Scientist: How does a small helical protein hold on to a surface of strands and loops, where greasy side chains sit beside polar and charged ones? The target is a bacterial flavin reductase family protein, and the binder has 65 residues.

Target: MQLDPKNELSEELRRTMRLWATGVTVVTTQFGQRRSGMTVSAFTSISLEPPRVLVLLQKESVTCRLIRKSRIFAVSILGEGQEAISRQFAGLTALPEGADRFNGVRFVSHSTGSPVLADALAWMDCRVLRVINAGTHYMISGEVLATGRKESRSRPLVYQNRKYWRLAHSEPEI

Starting binder: DKSAAEQFMDALENDPELSDDLEKILEHLRRMIREASAKGMDPQEASVMAHLLPFFQRMVDEQNQ

Computed backbone of the complex, before any changes:
């Protein structure tokens, strides 16, 4: 449908979309002895067959630059109670001198060597397929080589309106 | 076969002027969703396409900080 003045509607939509809830992920990579990770809410699945995902990373971030060299990354989906991990990988935590953002965080490797956060709600271990220049960000797509999830019934960590939220109740769709 | 989402990613990869302009990305995506809906879209594919709009809109929010 055609809309009234696009500029005004676009600004209204921008303000509205800040209210859209997302999950929270940590995107990580490894290149030789270097590792890096950052908190990312701009994550989505783009295909199940073949299994592919997409993340948007700011070009200047250390993690983005390292992924472009390593051609691998992992996505760890955070659960409720992991707000501190989210803040730490967002760079909002004071760390001991010499420590990196993995300080105090358990992680393991699976297929690629990218660090997968051990207590994450779920995770995907990926190889890079596409790196698309998109202004201030790179759009990075990956093929999922391995994936897993907790057996627990942990609920997701939710991010909305620049706050962390936890789900209170669920209703079955069917 | 290439899904609508993969076709969209091909378009972004092959057109730097499109991929560098969020408003063009959103308009192209809206057009693809309209066309796919008119043809009848597989439910899983429709779910992926429906999530792409807020996904790219988040880039705009980060640009306006």
């Amino acid at each position: 449908m055609q809309l009234d003045p696009k500029n005004e509607l676009s600004e209204e939509l921008r303000r509205t979309m800040r209210l859209w809830a997302t999950g929270v992920t940590v995107v990580t990579t490894q290149f030789g002895q270097r590792r890096s990770g950052m908190t990312v809410s701009a994550f989505t699945s783009i295909s199940l067959e073949p299994p592919r995902v997409l993340v948007l990373l700011q070009k200047e971030s250390v993690t983005c630059r390292l992924i472009r060299k390593s051609r691998i990354f992992a996505v760890s989906i955070l659960g409720e109670g992991q707000e501190a991990i989210s803040r730490q990988f967002a760079g909002l935590t004071a760390l001991p001198e010499g420590a990196d953002r993995f300080n105090g965080v358990r992680f393991v490797s699976h297929s690629t060597g990218s660090p997968v956060l051990a207590d994450a709600l779920a995770w995907m271990d990926c190889r890079v397929l596409r790196v698309i220049n998109a202004g201030t960000h790179y759009m990075i797509s990956g093929e999922v080589l391995a994936t897993g999830r907790k057996e627990s019934r942990s609920r997701p960590l939710v991010y909305q309106n620049r706050k962390y939220w936890r789900l209170a109740h669920s209703e079955p769709e069917i | 076969d290439k899904s609508a989402a993969e076709q969209f990613m091909d378009a972004l990869e092959n057109d730097p002027e499109l991929s560098d302009d969020l408003e063009k990305i959103l308009e192209h995506l809206r057009r693809m969703i309209r066309e796919a809906s008119a043809k009848g879209m597989d439910p899983q594919e429709a779910s992926v396409m429906a999530h792409l709009l807020p996904f790219f809109q988040r880039m705009v929010d980060e640009q306006n900080q």

Colleague: It has to cover the greasy patches without stranding polar groups away from water. Every structure and binding effect here is computed, and none is measured.

Scientist: So if I introduce V48M and E62P into the starting binder, does predicted binding go down?

Colleague: Yes, it drops. Binder V48 rests on target I46, while E62 only grazes target H137. The variant has no reliable pose to inspect. Both edits are in helix 4, where proline could disrupt the backbone, but their effects can't be separated. The start remains the best design so far.

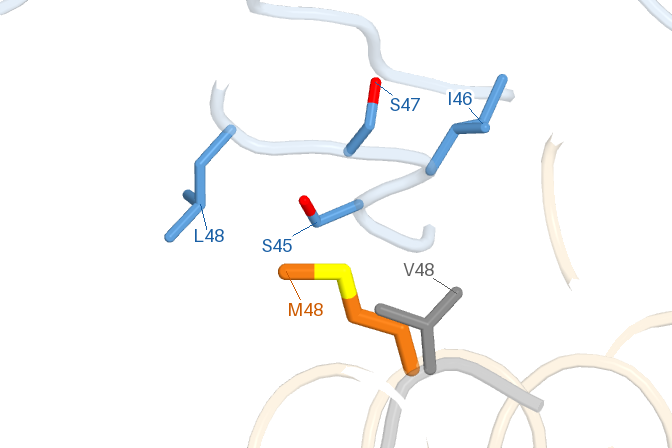
V48M near target S45, I46 and S47, with the old side chain gray, the new one orange and target residues blue. Here and below, any dashes link polar atoms that lie close in one sampled model; the text goes by what most predictions agree on, which may be fewer bonds.

Scientist: Are Q7K and F55W predicted to strengthen or weaken binding?

Colleague: Predicted to strengthen it greatly. Position 7 has no lasting target contact either way. Binder W55 keeps the phenylalanine's contacts with target A42, F43, T44 and L56 but gives up L54. In helix 1, binder F8 and M9 gain target M139, while L12 loses it. The broader ring may seat the binder better, though it isn't tested alone. Both edits carry forward.

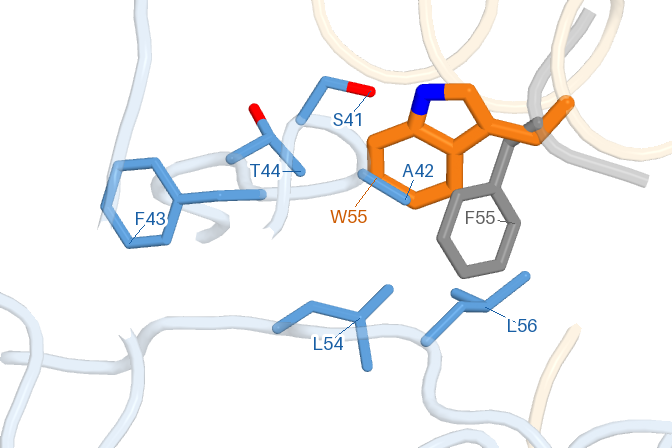
F55W in an overlay of the two designs, with target A42, F43, T44, L54 and L56.

Scientist: With F8Y and L52R added, would the binder lose grip?

Colleague: Yes, its predicted grip loosens sharply. Binder F8 lies against target M139, and L52 sits at the fringe of target L54 and M139. No dependable pose emerges, but a hydroxyl and a charge plausibly suit this greasy patch poorly. Neither edit stays.

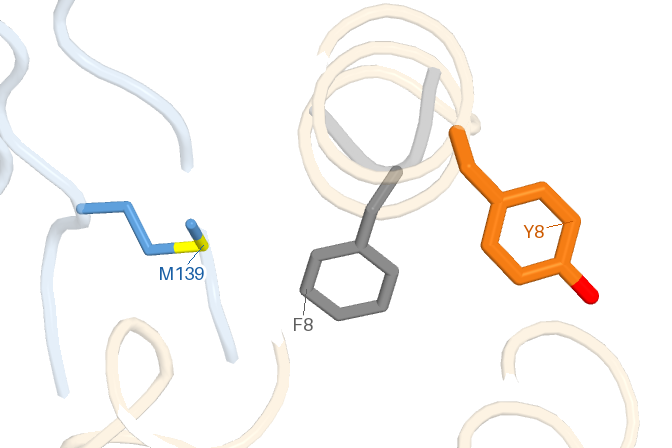
F8Y in an overlay of the two designs, with target M139.

Scientist: How would you classify binding with A5L and H51K: increased, decreased or unchanged?

Colleague: Increased, by a large predicted margin. In helix 1, binder A5 hardly reaches target I46, whereas leucine packs against both I46 and L54. In helix 4, K51 keeps the histidine's contact with target T44 and adds a hydrogen bond. Better filling and a polar partner could both help. This becomes the best design so far.

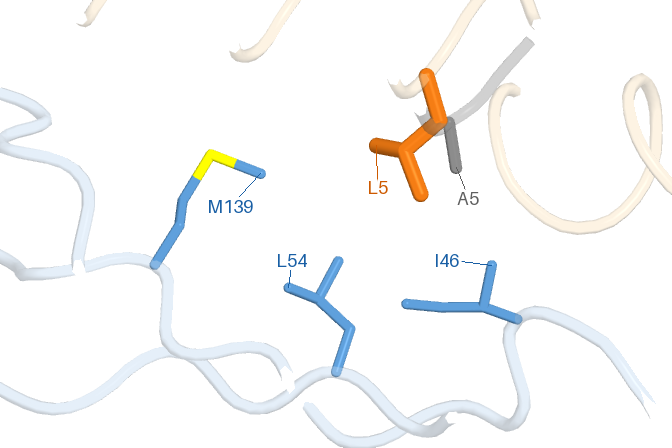
A5L with target I46, L54 and M139.

Scientist: Would you keep or drop I25T with V48R?

Colleague: Drop it; predicted binding suffers badly. In helix 3, threonine loses the contact that binder I25 makes with target A134. Binder R48 still lies on target I46 and adds a hydrogen bond to S45, but binder L22 and Q44 each lose a contact. A long, charged side chain may fit awkwardly where valine sits.

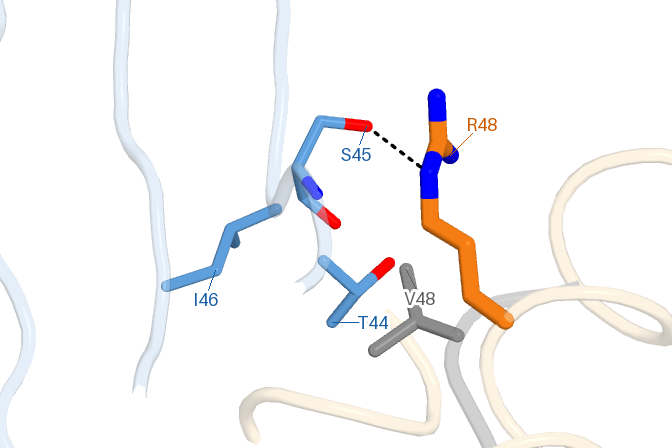
V48R with target T44, S45 and I46.

Scientist: If I introduce E13P and F56N, does binding go down?

Colleague: Yes, steeply, in the prediction. Binder E13 forms a salt bridge with target R130 and touches I132, while F56 covers target L56, A134 and M139. The variant has no credible pose. Proline removes the charge and may bend helix 1, and asparagine is a poor substitute for a greasy ring. Both are discarded.

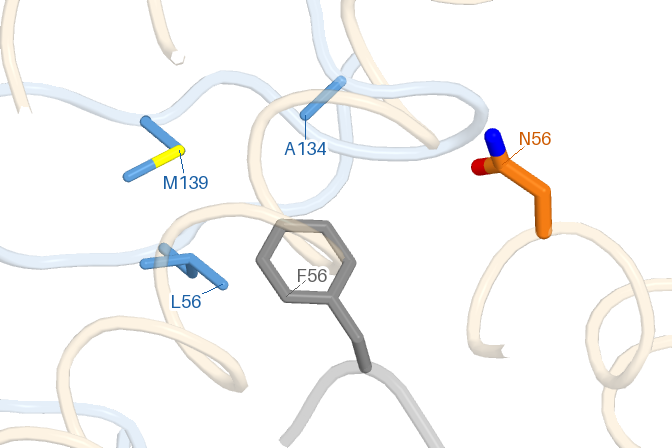
F56N in an overlay of the two designs, with target L56, A134 and M139.

Scientist: Do L22R and Q44L strengthen or weaken binding?

Colleague: They are predicted to weaken it severely, so neither stays. Binder L22 lies against the target loop at G135 and T136, whereas arginine only brushes T136. Binder Q44 hydrogen-bonds to the backbone of target I46, and leucine finds no lasting contact. Each edit seems to give up an interaction without replacing it.

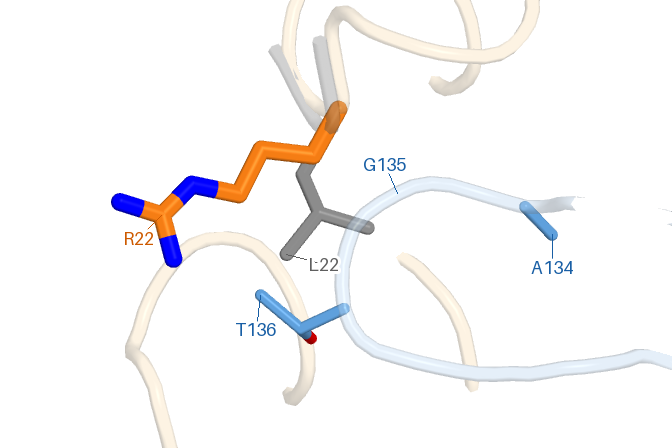
L22R with target A134, G135 and T136.

Scientist: Would L5Y with K51T cost the binder its grip?

Colleague: Yes, the modelled grip loosens greatly. Binder Y5 keeps target I46 but loses L54, and T51 touches target T44 without the lysine's hydrogen bond. That undoes both contacts that L5 and K51 added at their own positions, which may explain the loss. Leucine and lysine stay.

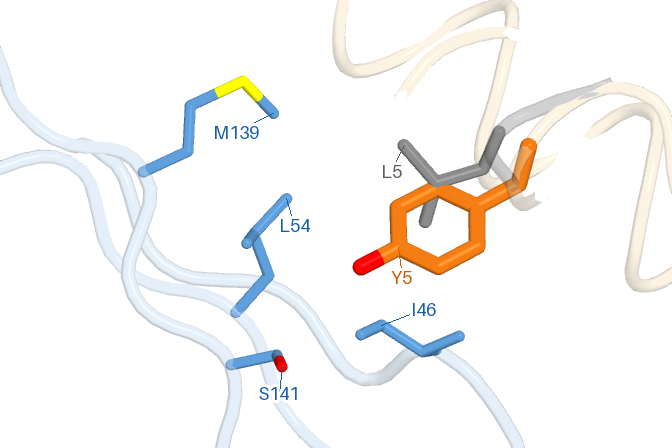
L5Y with target I46, L54, M139 and S141.

Scientist: Is binding increased, decreased or unchanged with Q44F and P54G?

Colleague: Increased, the prediction says. Binder F44 trades the glutamine's hydrogen bond for packing across target S45, I46 and S47. Binder G54 gives up the proline's contact with target M17. The ring may cover a stretch of strand that leucine does not engage, and removing proline might also ease helix 4. Both edits enter the best design so far.

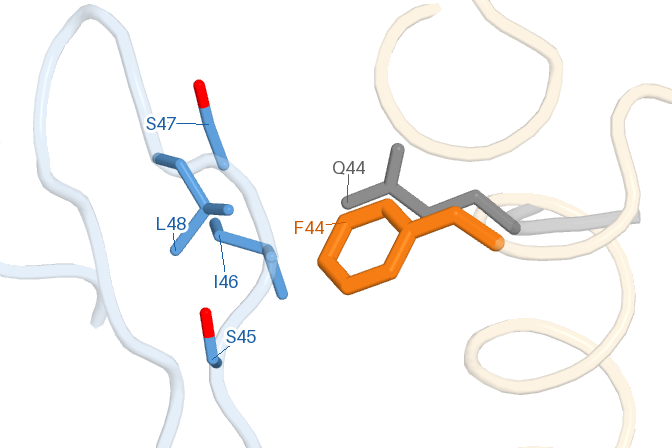
Q44F with target S45, I46, S47 and L48.

Scientist: Keep or drop M9W with E13Y?

Colleague: Drop it; predicted binding falls a long way. Binder M9 packs against target R130, I132 and M139. Tryptophan adds I46 and S141 but loses I132, and Y13 has no stable contact in place of the salt bridge to R130. The lost charge pair may matter, as may crowding by the ring.

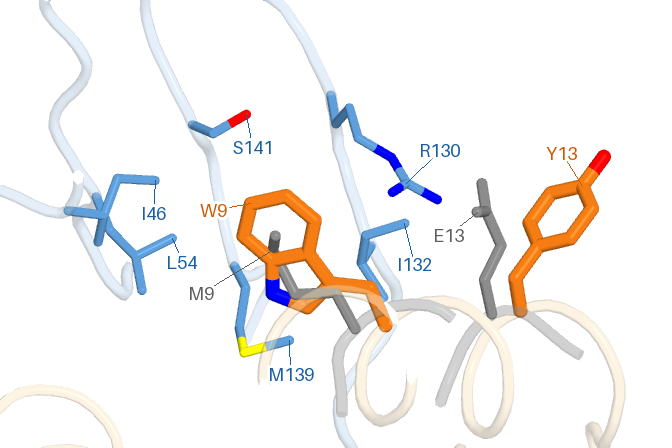
M9W and E13Y with target I46, L54, R130, I132, M139 and S141.

Scientist: If I introduce L12F and D61W, does binding drop?

Colleague: Yes, it is predicted to. Binder F12 extends from target I132 to N133, A134 and M139. Binder W61 settles against target S10, E11 and R14, a helix the aspartate only skims. However, binder M9 loses target M139, and binder S19 and D20 lose hydrogen bonds to target N133, though S19 gains one to its backbone. The added bulk may displace useful contacts. Both edits go.

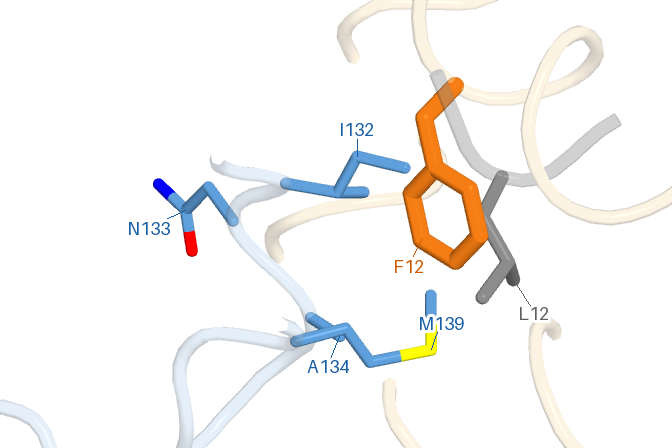
L12F with target I132, N133, A134 and M139.

Scientist: Do K51E and L52F strengthen or weaken the predicted binding?

Colleague: They weaken it. Binder E51 barely reaches target W20 and T44, where lysine packs against T44. Binder F52 meets target L54 and M139 more fully than leucine does, but binder M9 loses target R130 and M139. The ring may compete with its neighbour, or the lysine may be missed. Neither edit is kept.

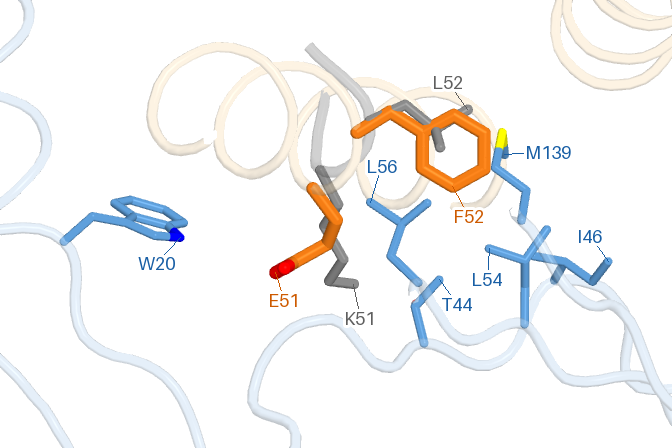
K51E and L52F with target W20, T44, I46, L54, L56 and M139.

Scientist: Would a W55L and Q57M variant lose grip?

Colleague: Yes, much of its predicted grip. Binder L55 retains target A42 and L56 but loses F43 and T44, while position 57 touches target L13 either way. That points toward the missing ring, since leucine seems too small to span the patch. The variant is set aside.

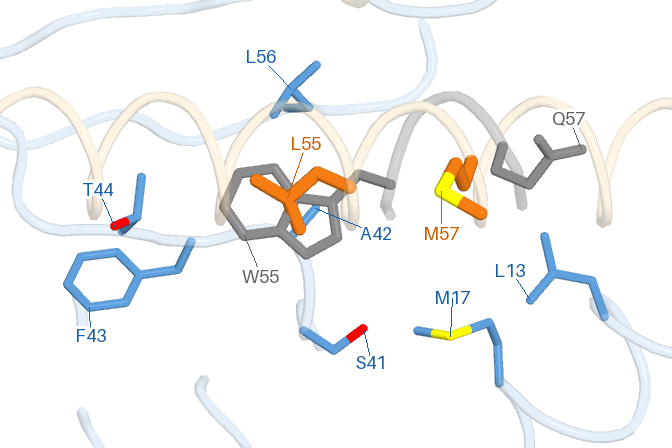
W55L and Q57M with target L13, M17, A42, F43, T44 and L56.

Scientist: How would you classify I25V with R58K?

Colleague: Essentially unchanged, as predicted binding goes. Binder V25 loses target A134, and K58 loses the arginine's hydrogen bond to target S41, while binder E6 regains a salt bridge to target R52. The lost contacts may be minor or offset, which also suggests that losing A134 doesn't by itself explain the I25T design. The best design so far stands.

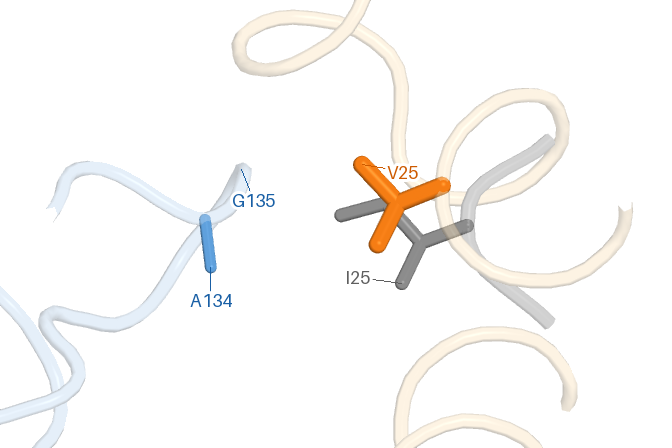
I25V with target A134 and G135.

Scientist: Would you keep V48W with F56K?

Colleague: No; predicted binding suffers heavily. Binder V48 on target I46 and binder F56 on target L56, A134 and M139 are both hydrophobic contacts, and the variant has no trustworthy pose. Tryptophan may be too bulky for the first, and lysine would bring a charge to the second.

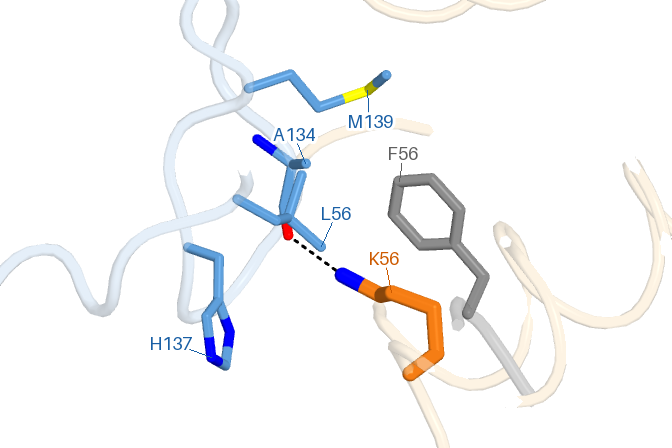
F56K with target L56, A134, H137 and M139.

Scientist: If I introduce K51T and W55R, does binding go down?

Colleague: Yes, the predicted drop is large. Binder T51 scarcely meets target T44. Binder R55 hydrogen-bonds to target S41 and keeps A42 and L56, but like leucine it loses F43 and T44. Polar bonds apparently don't make up for the lost packing, though either edit could contribute. Neither carries forward.

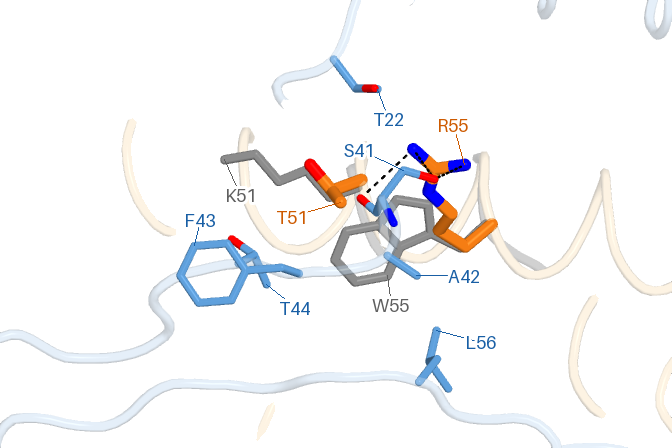
K51T and W55R with target S41, A42, F43, T44 and L56.

Scientist: Are D10E and Q65W expected to strengthen or weaken binding?

Colleague: Expected to weaken it, so both are dropped. Binder D10 forms a salt bridge with target R130 that the longer glutamate misses, although binder E6 picks one up. At the binder's tail, Q65 packs and hydrogen-bonds with target R14, whereas tryptophan only grazes target E11. Keeping a charge evidently doesn't guarantee keeping its geometry.

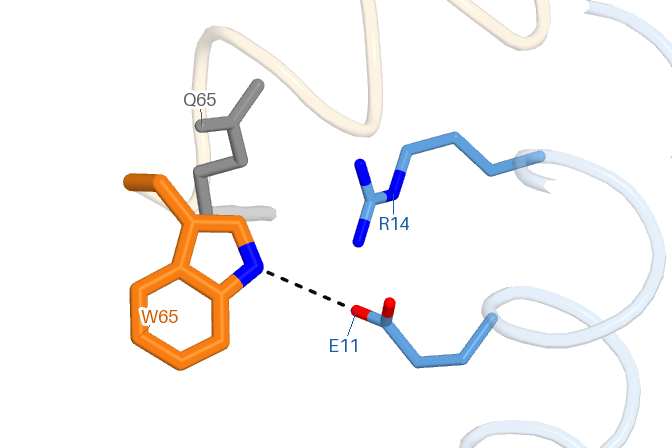
Q65W with target E11 and R14.

Scientist: Would D20S with E23I loosen the grip?

Colleague: Yes, in the prediction it loosens. In helix 2, binder D20 hydrogen-bonds to target N133, while serine makes only a glancing approach to N133 and G135. Position 23 has no lasting target contact either way. The lost bond is the visible explanation, but isoleucine could also affect the binder's own fold. Neither stays.

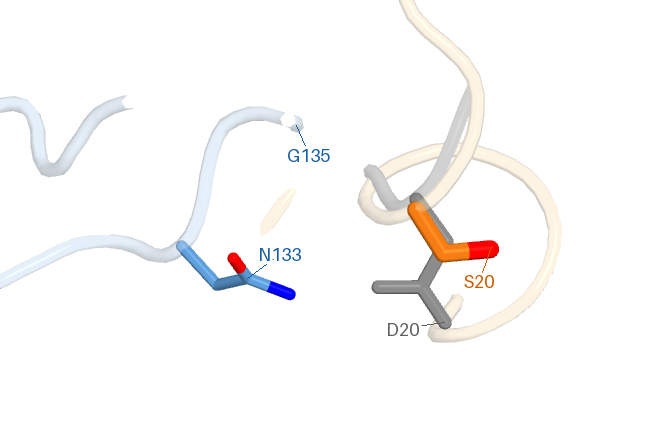
D20S with target N133 and G135.

Scientist: Keep or drop S19A with E27Y?

Colleague: Either way; predicted binding hardly shifts. Binder A19 loses the serine's hydrogen bonds to target N133 but still packs there and keeps its backbone bond with target G135. Position 27 stays clear of the target. The serine hydroxyl looks dispensable, and the best design so far is unchanged.

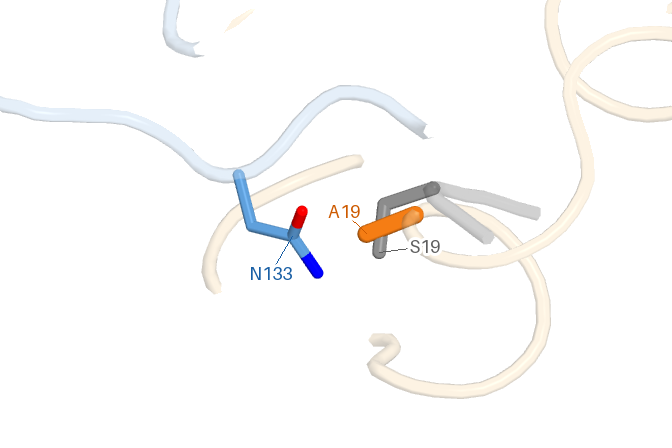
S19A with target N133.

Scientist: Which design comes out best overall?

Colleague: The one carrying A5L, Q7K, Q44F, H51K, P54G and F55W. It is predicted to bind far better than the start, with a confidently modelled interface.

Final binder: DKSALEKFMDALENDPELSDDLEKILEHLRRMIREASAKGMDPFEASVMAKLLGWFQRMVDEQNQ

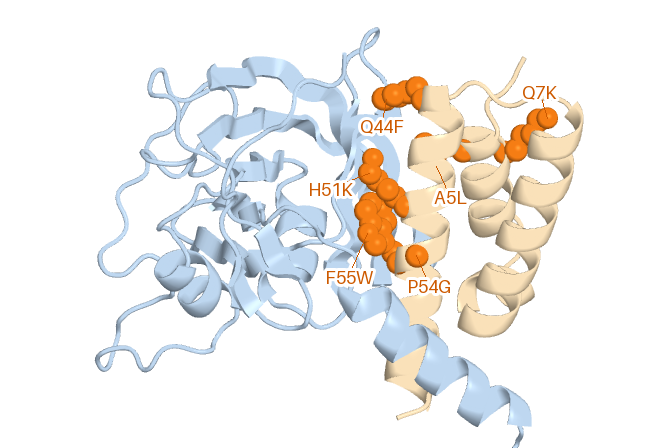
The final complex, with the target pale blue, the binder pale orange and the side chains that differ from the start as orange spheres.

Scientist: What does this target want from a binder?

Colleague: The edits come in pairs, so single-position preferences are inferences. The predictions favor hydrophobic coverage of the target's strands. Binder helix 4 supplies broad rings: W55 over target A42 to T44 and L56, F56 over target L56, A134 and M139, and F44 along target S45 to S47. Moderate-sized binder L5 and V48 suit target I46, while binder F8, M9 and L12 cover target M139 and I132, and binder L22 rests on the target's G135 loop.

Around that core, they favor acidic binder D10 and E13 facing target R130, binder D20 bonding to target N133, lysine at binder position 51 against target T44, and binder Q65 beside target R14. They disfavor charged or polar replacements on the greasy patch, new prolines in helices, a smaller side chain at binder position 55, and extra bulk where the binder already fits.